# Editing a minibinder against a DUF6892 domain-containing protein from Chondromyces

Target sequence: MFKDLNFKLSVISALMEDGHFVEEAEALHDAHAESAEDYKAIQEVMAFYEKLEIPPDLLATITSLVPDGGDLAYMHAVSVWDGEDDLFDITSLDGIEHLINLEVFAPIAMIGEGGIDYTPLLGCKKLKRVDVSFASEGEKNESVKEALEKRGVEIEE

Starting binder sequence: MKRLRVLAPKSAQEKLGITPDSKTGDIVDFEGKNLVIRFEIIKDDDDNFYLIKIESFRRRLKR

Backbone model:
Amino acid sequence: MFKDLNFKLSVISALMEDGHFVEEAEALHDAHAESAEDYKAIQEVMAFYEKLEIPPDLLATITSLVPDGGDLAYMHAVSVWDGEDDLFDITSLDGIEHLINLEVFAPIAMIGEGGIDYTPLLGCKKLKRVDVSFASEGEKNESVKEALEKRGVEIEE
Amino acid sequence: MKRLRVLAPKSAQEKLGITPDSKTGDIVDFEGKNLVIRFEIIKDDDDNFYLIKIESFRRRLKR
């Protein structure tokens, strides 16, 4: 469903804010955090996220996605995490079209260095606002920007 | 019922400046180069510390 596990973690984090999946992630973190290496992913938590099947009805509840270095999924996945290491950098938004009610995509952090392909945003039919720079990926992202503007999507770069 | 929280192991406590004198309700900031993550501390009866994320924001530029 999501090509990039790191993007999936951002989606999981949004659902954690509504109380979903938190008890399982918390239990795994509590069990492994003291023995885990600083700034490294706790593999038991990552395996839980990778195997997690998210019901479409839950994905439909997401109207705003704001990737952030301090997101709960990352906090549970690492014993010590600074929010700025590239460990969880998002490199693909493939699967974002499954957020059928997404209105806002406004990453504060977590977008991979050098930028990413924003074409998947075109699949979000209810999108109202995007806060990203389309300067990366040359003409591809410029075409995405133009298409979003034509639909009336507000763009903040 | 239960607030969303993340156990702070000892190494995280050291990075955040949490000490035995820290108490529930104290605010700590994890300061990266460009991002600040703000937490509220929960101290339990066994002297474990948990973090509740309050917000994240870009580091402000000095005027």

Every structure and outcome here was computed by a prediction model, not measured in an assay.

## Step 1: Arg5→Gln and Lys53→Met

The binder's loop residue Arg5 formed a salt bridge with target Glu26, while Lys53, on its third strand, paired with target Asp68 and Asp71. With glutamine and methionine in their places, predicted recognition of the target was poorer.

The variant could not be placed reliably. Losing positive charges opposite acidic residues was a plausible cause, though the edits were not separated here. The starting design remained the current lead.

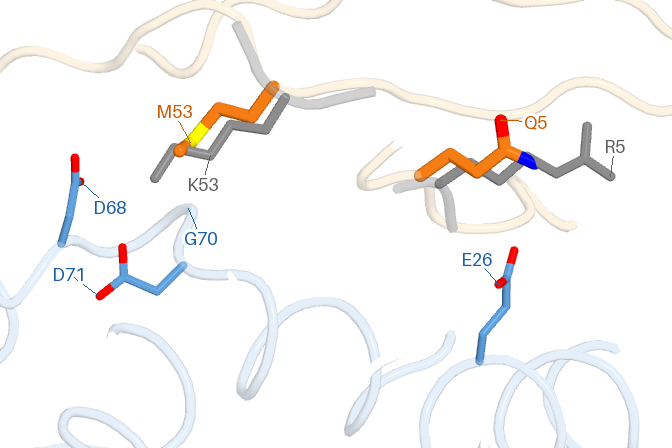
Arg5→Gln and Lys53→Met near target Glu26, Asp68 and Asp71, with old side chains gray, new ones orange and target residues blue. Here and below, any dashes link polar atoms that lie close in one sampled model; some don't hold up in repeat predictions, and the text doesn't count them.

## Step 2: Leu4→Asn

Binder Leu4, in the opening loop, rested against target Val22 and Leu72. With asparagine there, the target was expected to find the binder an essentially unchanged partner.

Asn4 kept the Leu72 contact and hydrogen-bonded to the backbone of target Met16, perhaps offsetting the lost Val22 packing. The edit was not kept.

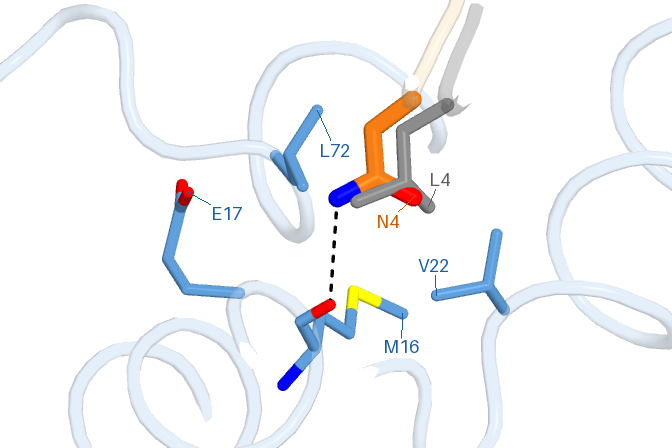
Leu4→Asn beside target Met16, Glu17, Val22 and Leu72.

## Step 3: Pro9→Val and Lys33→Arg

Pro9, just before the binder's helix, lay against target Ala33, Glu34 and Ser79, and the backbone of binder Lys33 bonded to target Glu84. For the variant with valine and arginine, modelled binding deteriorated.

No dependable binding arrangement emerged. Proline's rigid ring may have mattered, but either edit could have been responsible. Both were dropped.

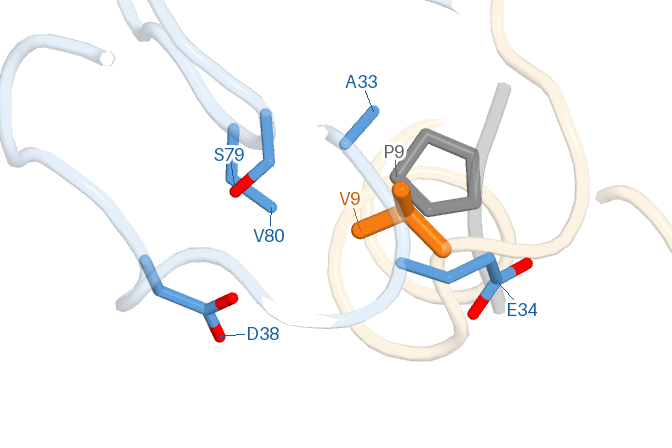
Pro9→Val laid onto the earlier design's pose, near target Ala33, Glu34 and Ser79.

## Step 4: Phe30→Leu

Phe30, on the binder's first strand, packed against target Trp81 and Asp82. In the leucine variant, predicted recognition was far better.

Leu30 touched the same pair, but other contacts rearranged: binder Ala12 reached target Val80, binder Lys15 traded target Tyr39 for Asp82, and binder Ile37 met target Gly69. The smaller side chain may have let the binder settle more snugly against this target loop. This design became the current lead.

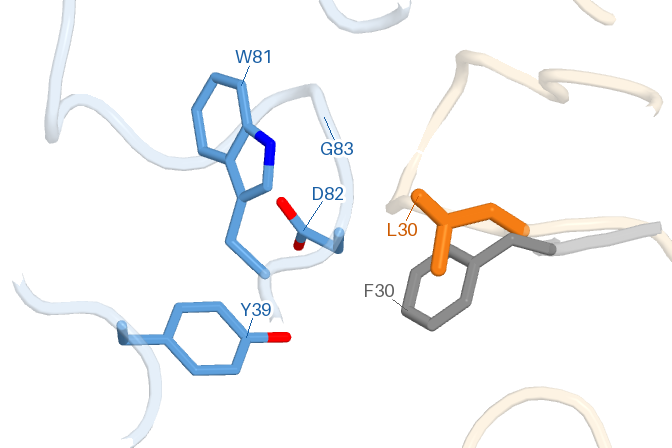
Phe30→Leu with target Tyr39, Trp81, Asp82 and Gly83.

## Step 5: Arg5→Gln

In the current lead, binder Arg5 no longer paired with target Glu26, and only bonded through its backbone to target His76. Glutamine here was predicted to leave the binder about as tight a partner.

Gln5 merely grazed both residues, suggesting that arginine's charge contributed little in this design. The edit was not carried forward.

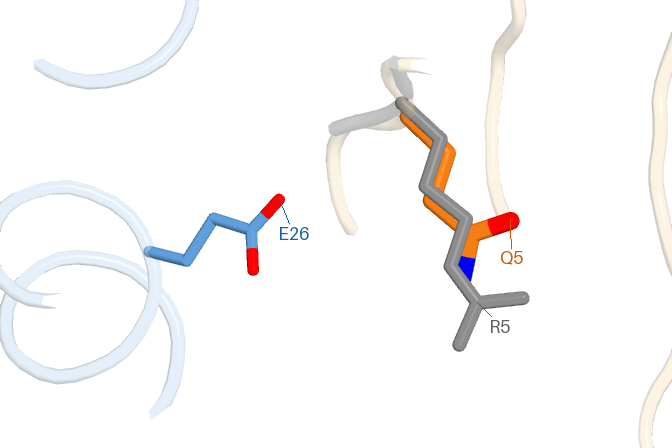
Arg5→Gln next to target Glu26.

## Step 6: Pro9→Thr and Leu30→Trp

Binder Pro9 sat against target Ala33, Glu34 and Ser79, and binder Leu30 against target Trp81 and Asp82. With threonine and tryptophan, computed binding deteriorated.

Thr9 kept proline's partners, while Trp30 added target Tyr39 and Val80 and a hydrogen bond to the Trp81 backbone. However, the binder shifted, and its helix lost contacts gained in step 4. The large ring may have displaced it, though threonine's share was unknown. Neither edit was kept.

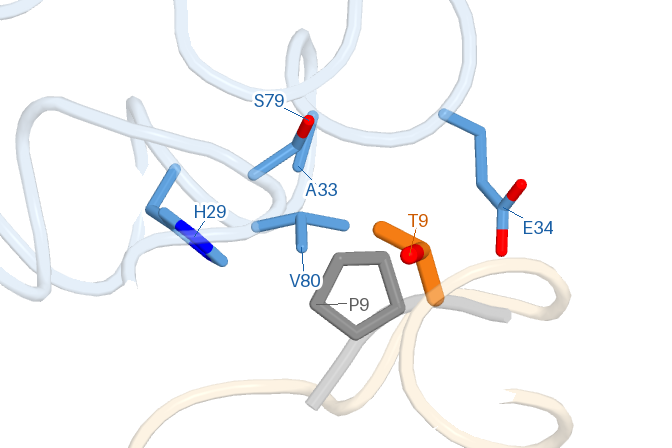
Pro9→Thr among target His29, Ala33, Glu34 and Ser79.

## Step 7: Pro9→Gln

This time binder Pro9, facing target Ala33, Glu34 and Ser79, changed alone. In the glutamine variant, predicted recognition was far poorer.

The model found no convincing placement. Proline restricts the backbone and offers a compact nonpolar surface, and a flexible, polar glutamine probably supplied neither benefit. Pro9 stayed.

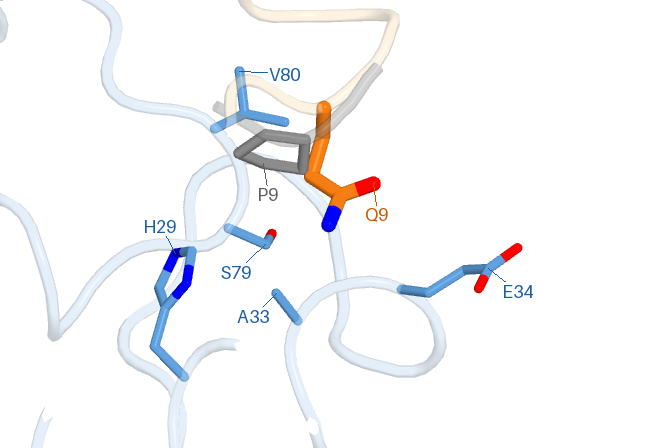
Pro9→Gln with target Ala33, Glu34, Ser79 and Val80.

## Step 8: Phe57→Leu

Phe57, on the binder's third strand, had no consistent contact with the target. With leucine engineered in, the target was expected to find the binder a looser partner.

Leu57 made no lasting contact either, but neighboring binder Arg58 lost its salt bridge to target Glu84. The ring may have helped position that strand indirectly, and it was retained.

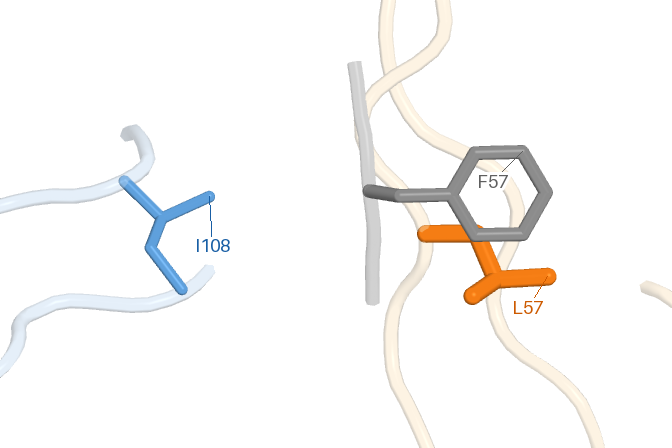
Phe57→Leu shown with target Ile108.

## Step 9: Leu35→Met

Leu35, on the binder's second strand, lay against target Glu84 and hydrogen-bonded to it through its backbone. For the methionine variant, modelled binding deteriorated sharply.

Met35 touched target Gly69 instead, and binder Asn34 and Arg58 also lost their bonds to Glu84. Leucine's branched shape probably helped organize this cluster in a way that methionine's flexible chain could not. The edit was discarded.

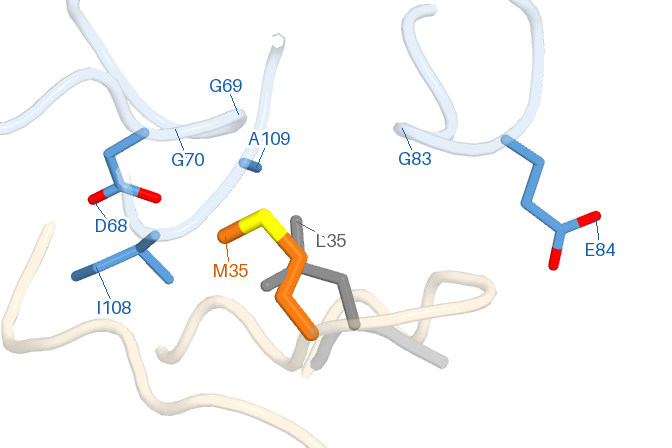
Leu35→Met near target Gly69, Gly83, Glu84 and Ile108.

## Step 10: Asn34→Tyr

Asn34, in the loop between the binder's first two strands, offered a backbone hydrogen bond to target Glu84. In the tyrosine variant, computed recognition was much poorer.

Tyr34 kept that bond and added packing against Glu84, but binder Arg58 lost its Glu84 salt bridge and binder Lys15 left target Asp82. Accommodating the ring seemingly cost more than it gained. Asn34 stayed.

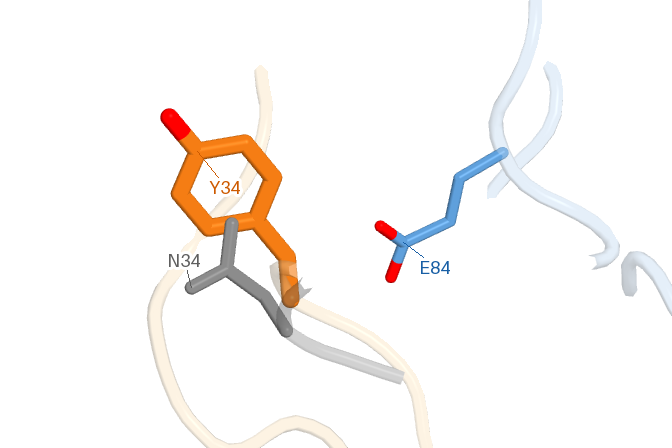
Asn34→Tyr beside target Glu84.

## Step 11: Arg5→His and Leu51→Tyr

The backbone of binder Arg5 bonded to target His76, while Leu51, on the binder's third strand, only brushed target Met75. Histidine and tyrosine together were predicted to make the binder a far looser partner.

His5 made only glancing contact. Tyr51 pressed against Met75, but binder Asn34 and Leu35 lost their backbone bonds to target Glu84. The larger residue may have nudged the strands out of place, although neither edit was tested alone. Both were dropped.

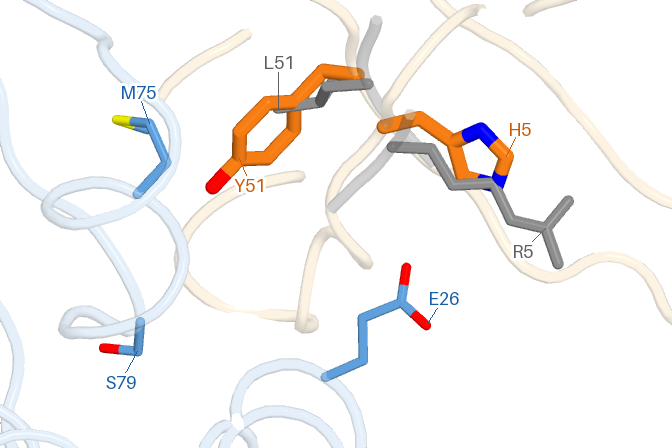
Arg5→His and Leu51→Tyr with target Glu26, Met75 and Ser79.

## Step 12: Ala12→Leu and Lys15→Pro

In the binder's helix, Ala12 and Lys15 both touched target Val80, and Lys15 also reached target Asp82. With leucine and proline, predicted binding deteriorated greatly.

The variant had no reliable placement. Proline lacks the backbone amide hydrogen that a helix relies on, making it the likelier culprit, but the pairing left that unproven. The current lead stood.

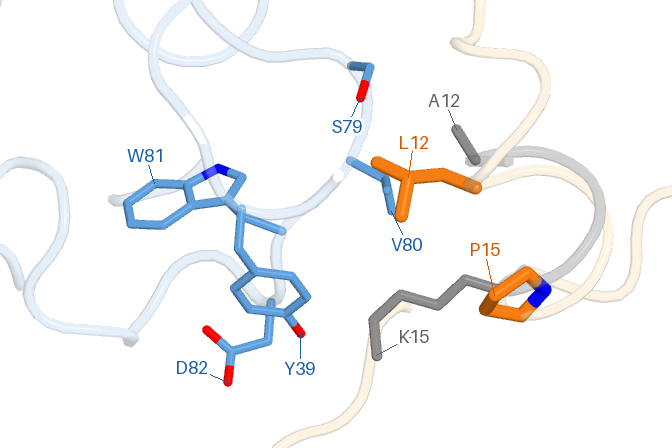
Ala12→Leu and Lys15→Pro laid onto the earlier design's pose, near target Val80, Trp81 and Asp82.

## Step 13: Gly32→Thr

The binder's loop residue Gly32 only skimmed target Asp82 and Glu84. In the threonine variant, modelled recognition was far poorer.

Thr32 met target Asp82 and Gly83, but binder Asn34 and Leu35 lost their backbone bonds to Glu84. Glycine permits backbone angles that threonine resists, so the edit probably reshaped the turn. It was not kept.

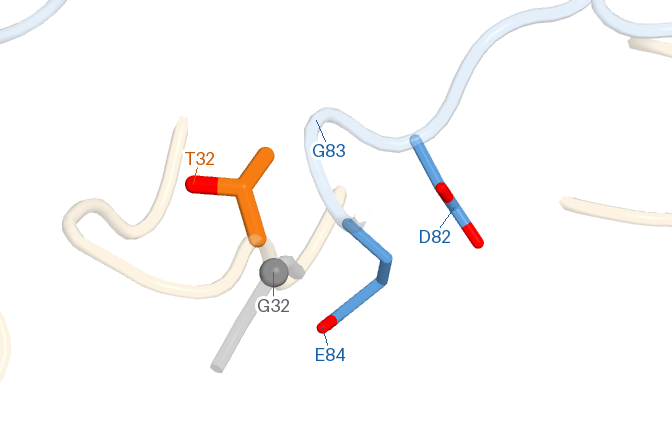
Gly32→Thr alongside target Asp82, Gly83 and Glu84.

## Step 14: Ala12→Met

Ala12 presented just a methyl group from the binder's helix to target Val80. With methionine there, the target was expected to find the binder a tighter partner.

Met12 stayed on Val80, and binder Ser11 joined it, giving up a hydrogen bond to target Asp38. Binder Lys15 gained a hydrogen bond to target Tyr39 and packing against target Trp81. The longer, pliable side chain likely seated the helix better. This variant became the current lead.

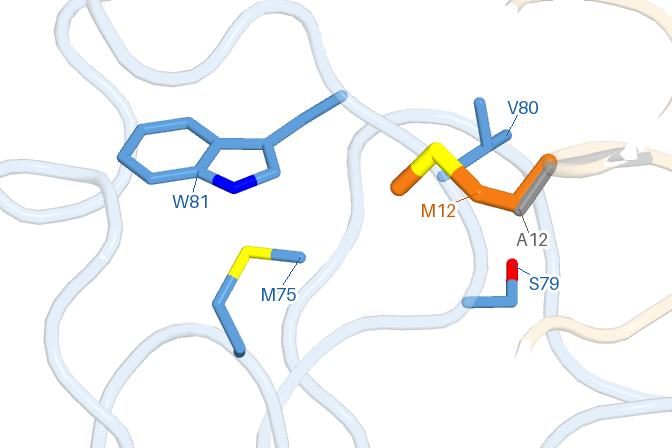
Ala12→Met near target Met75, Ser79, Val80 and Trp81.

## Step 15: Val6→Leu

Val6, in the binder's opening loop, nestled among target His29, Met75 and His76. For the leucine variant, computed binding deteriorated steeply.

Leu6 touched the same residues, but binder Leu7 lost its backbone bond to His29, and binder Lys2 its salt bridge to target Glu26. An extra carbon may have been enough to lift the loop from a tight niche. Val6 stayed.

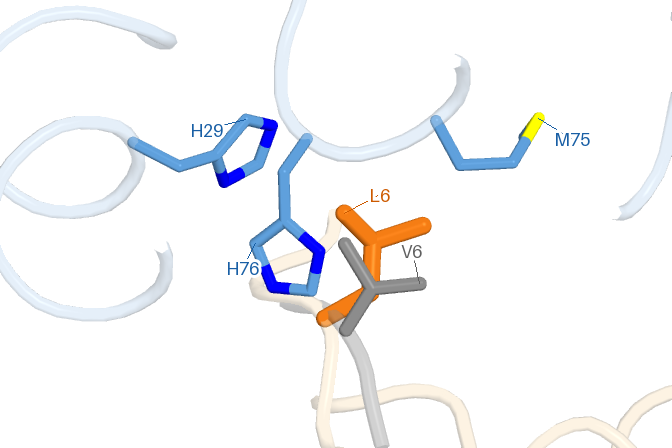
Val6→Leu among target His29, Met75 and His76.

## Step 16: Leu4→Trp and Lys53→Tyr

Binder Leu4 contacted target Glu17, Val22 and Leu72, while binder Lys53 lay against target Gly70 and formed salt bridges with Asp68 and Asp71. With tryptophan and tyrosine, predicted recognition was better.

Trp4 covered target Gly19, Val22 and Leu72 and hydrogen-bonded to the backbone of target Met16. Tyr53 gave up the salt bridges, but hydrogen-bonded to Asp68 and rested against it and Gly70. Both rings combine a broad surface with a hydrogen-bond donor, which may explain the gain, though neither could be credited alone. The pair joined the current lead.

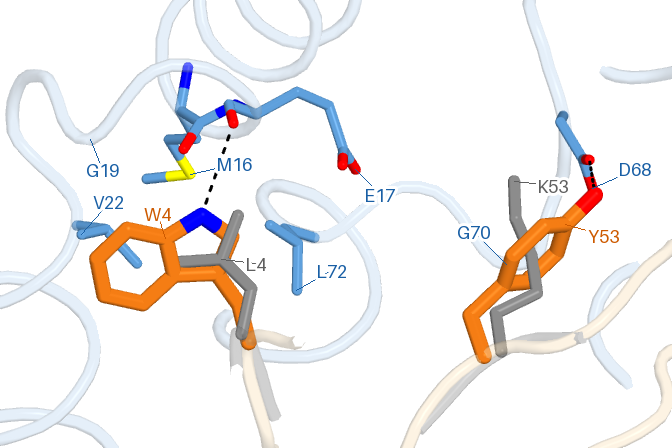
Leu4→Trp and Lys53→Tyr with target Met16, Val22, Asp68, Gly70 and Leu72.

## Step 17: Leu7→Arg

The binder's loop residue Leu7 leaned on target Asp30 and bonded through its backbone to target His29. Arginine here was predicted to make the binder a much looser partner.

Arg7 scarcely reached target His29, Asp30 or Glu34, and formed no salt bridge. Nearby opposite charges apparently could not replace the lost packing and backbone bond. The edit was rejected.

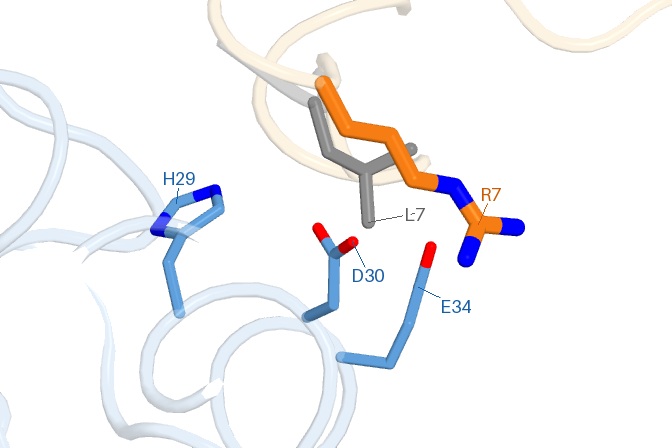
Leu7→Arg near target His29, Asp30 and Glu34.

## Step 18: Leu35→Phe

Binder Leu35 now packed against target Ile108 as well as Glu84. For the phenylalanine variant, modelled binding deteriorated severely.

Phe35 held on to Glu84 but lost Ile108, and the salt bridge between binder Arg58 and target Glu84 disappeared. The rigid ring probably fitted this space poorly. Leucine was retained.

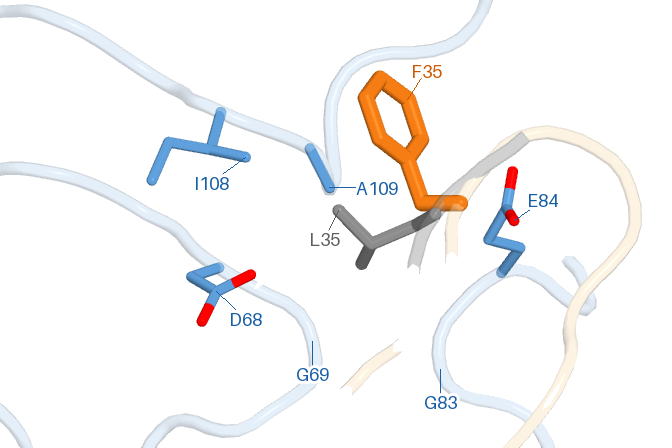
Leu35→Phe beside target Gly83, Glu84, Ile108 and Ala109.

## Step 19: Met12→Phe and Leu35→Arg

Binder Met12 rested on target Val80, and binder Leu35 on target Glu84 and Ile108. With phenylalanine and arginine, predicted recognition was far poorer.

Both new residues kept those partners, and Phe12 added target Met75. Yet binder Ser11 left Val80, binder Lys15 left target Trp81, and binder Arg58 again lost its salt bridge. Crowding at either site could have been responsible. Neither edit was kept.

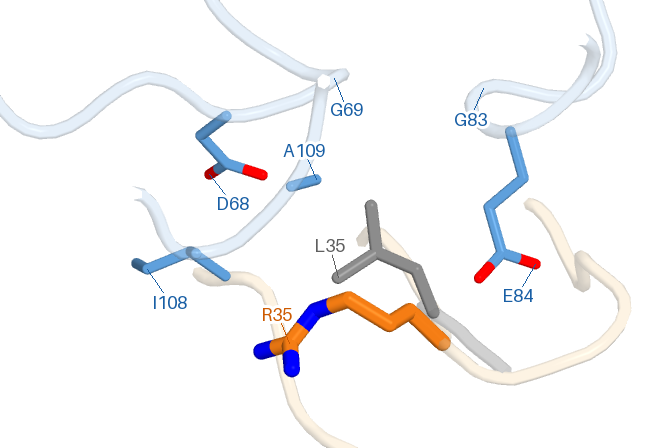
Leu35→Arg near target Asp68, Glu84 and Ile108.

## The final design

The best design came from step 16. It carried Leu4→Trp, Ala12→Met, Phe30→Leu and Lys53→Tyr, had a confidently modelled interface, and was predicted to bind far better than the start.

Final sequence: MKRWRVLAPKSMQEKLGITPDSKTGDIVDLEGKNLVIRFEIIKDDDDNFYLIYIESFRRRLKR

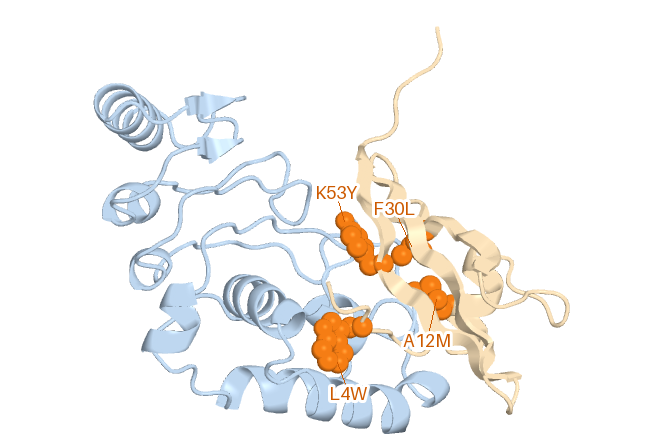
The whole final complex, with the target pale blue, the binder pale orange and side chains that differ from the start as orange spheres.

## What this target wants from a binder

Along the target's helices, the predictions favored a closely fitted, largely nonpolar binder loop: compact Val6 against target His29, Met75 and His76, then Leu7 and rigid Pro9. Large aromatic residues able to donate hydrogen bonds were favored as a pair at binder positions 4 and 53, facing target Met16 and Asp68 respectively.

Against the target loop from Val80 to Asp82, the preference was for medium-sized hydrophobic side chains, methionine at binder position 12 and leucine at 30, supported by binder Lys15.

Target Glu84 appeared to be the key anchor, held by the backbone of binder residues 33 to 35 and by binder Arg58. The predictions favored keeping the binder's Gly32, Asn34, Leu35 and Phe57, and every variant seen to lose the Arg58 salt bridge fared worse.

They argued against extra bulk at binder positions 6, 32, 34 and 35, and against adding positive charge simply because acidic residues lay nearby. A new local contact generally did not pay when it came at the cost of established backbone hydrogen bonds.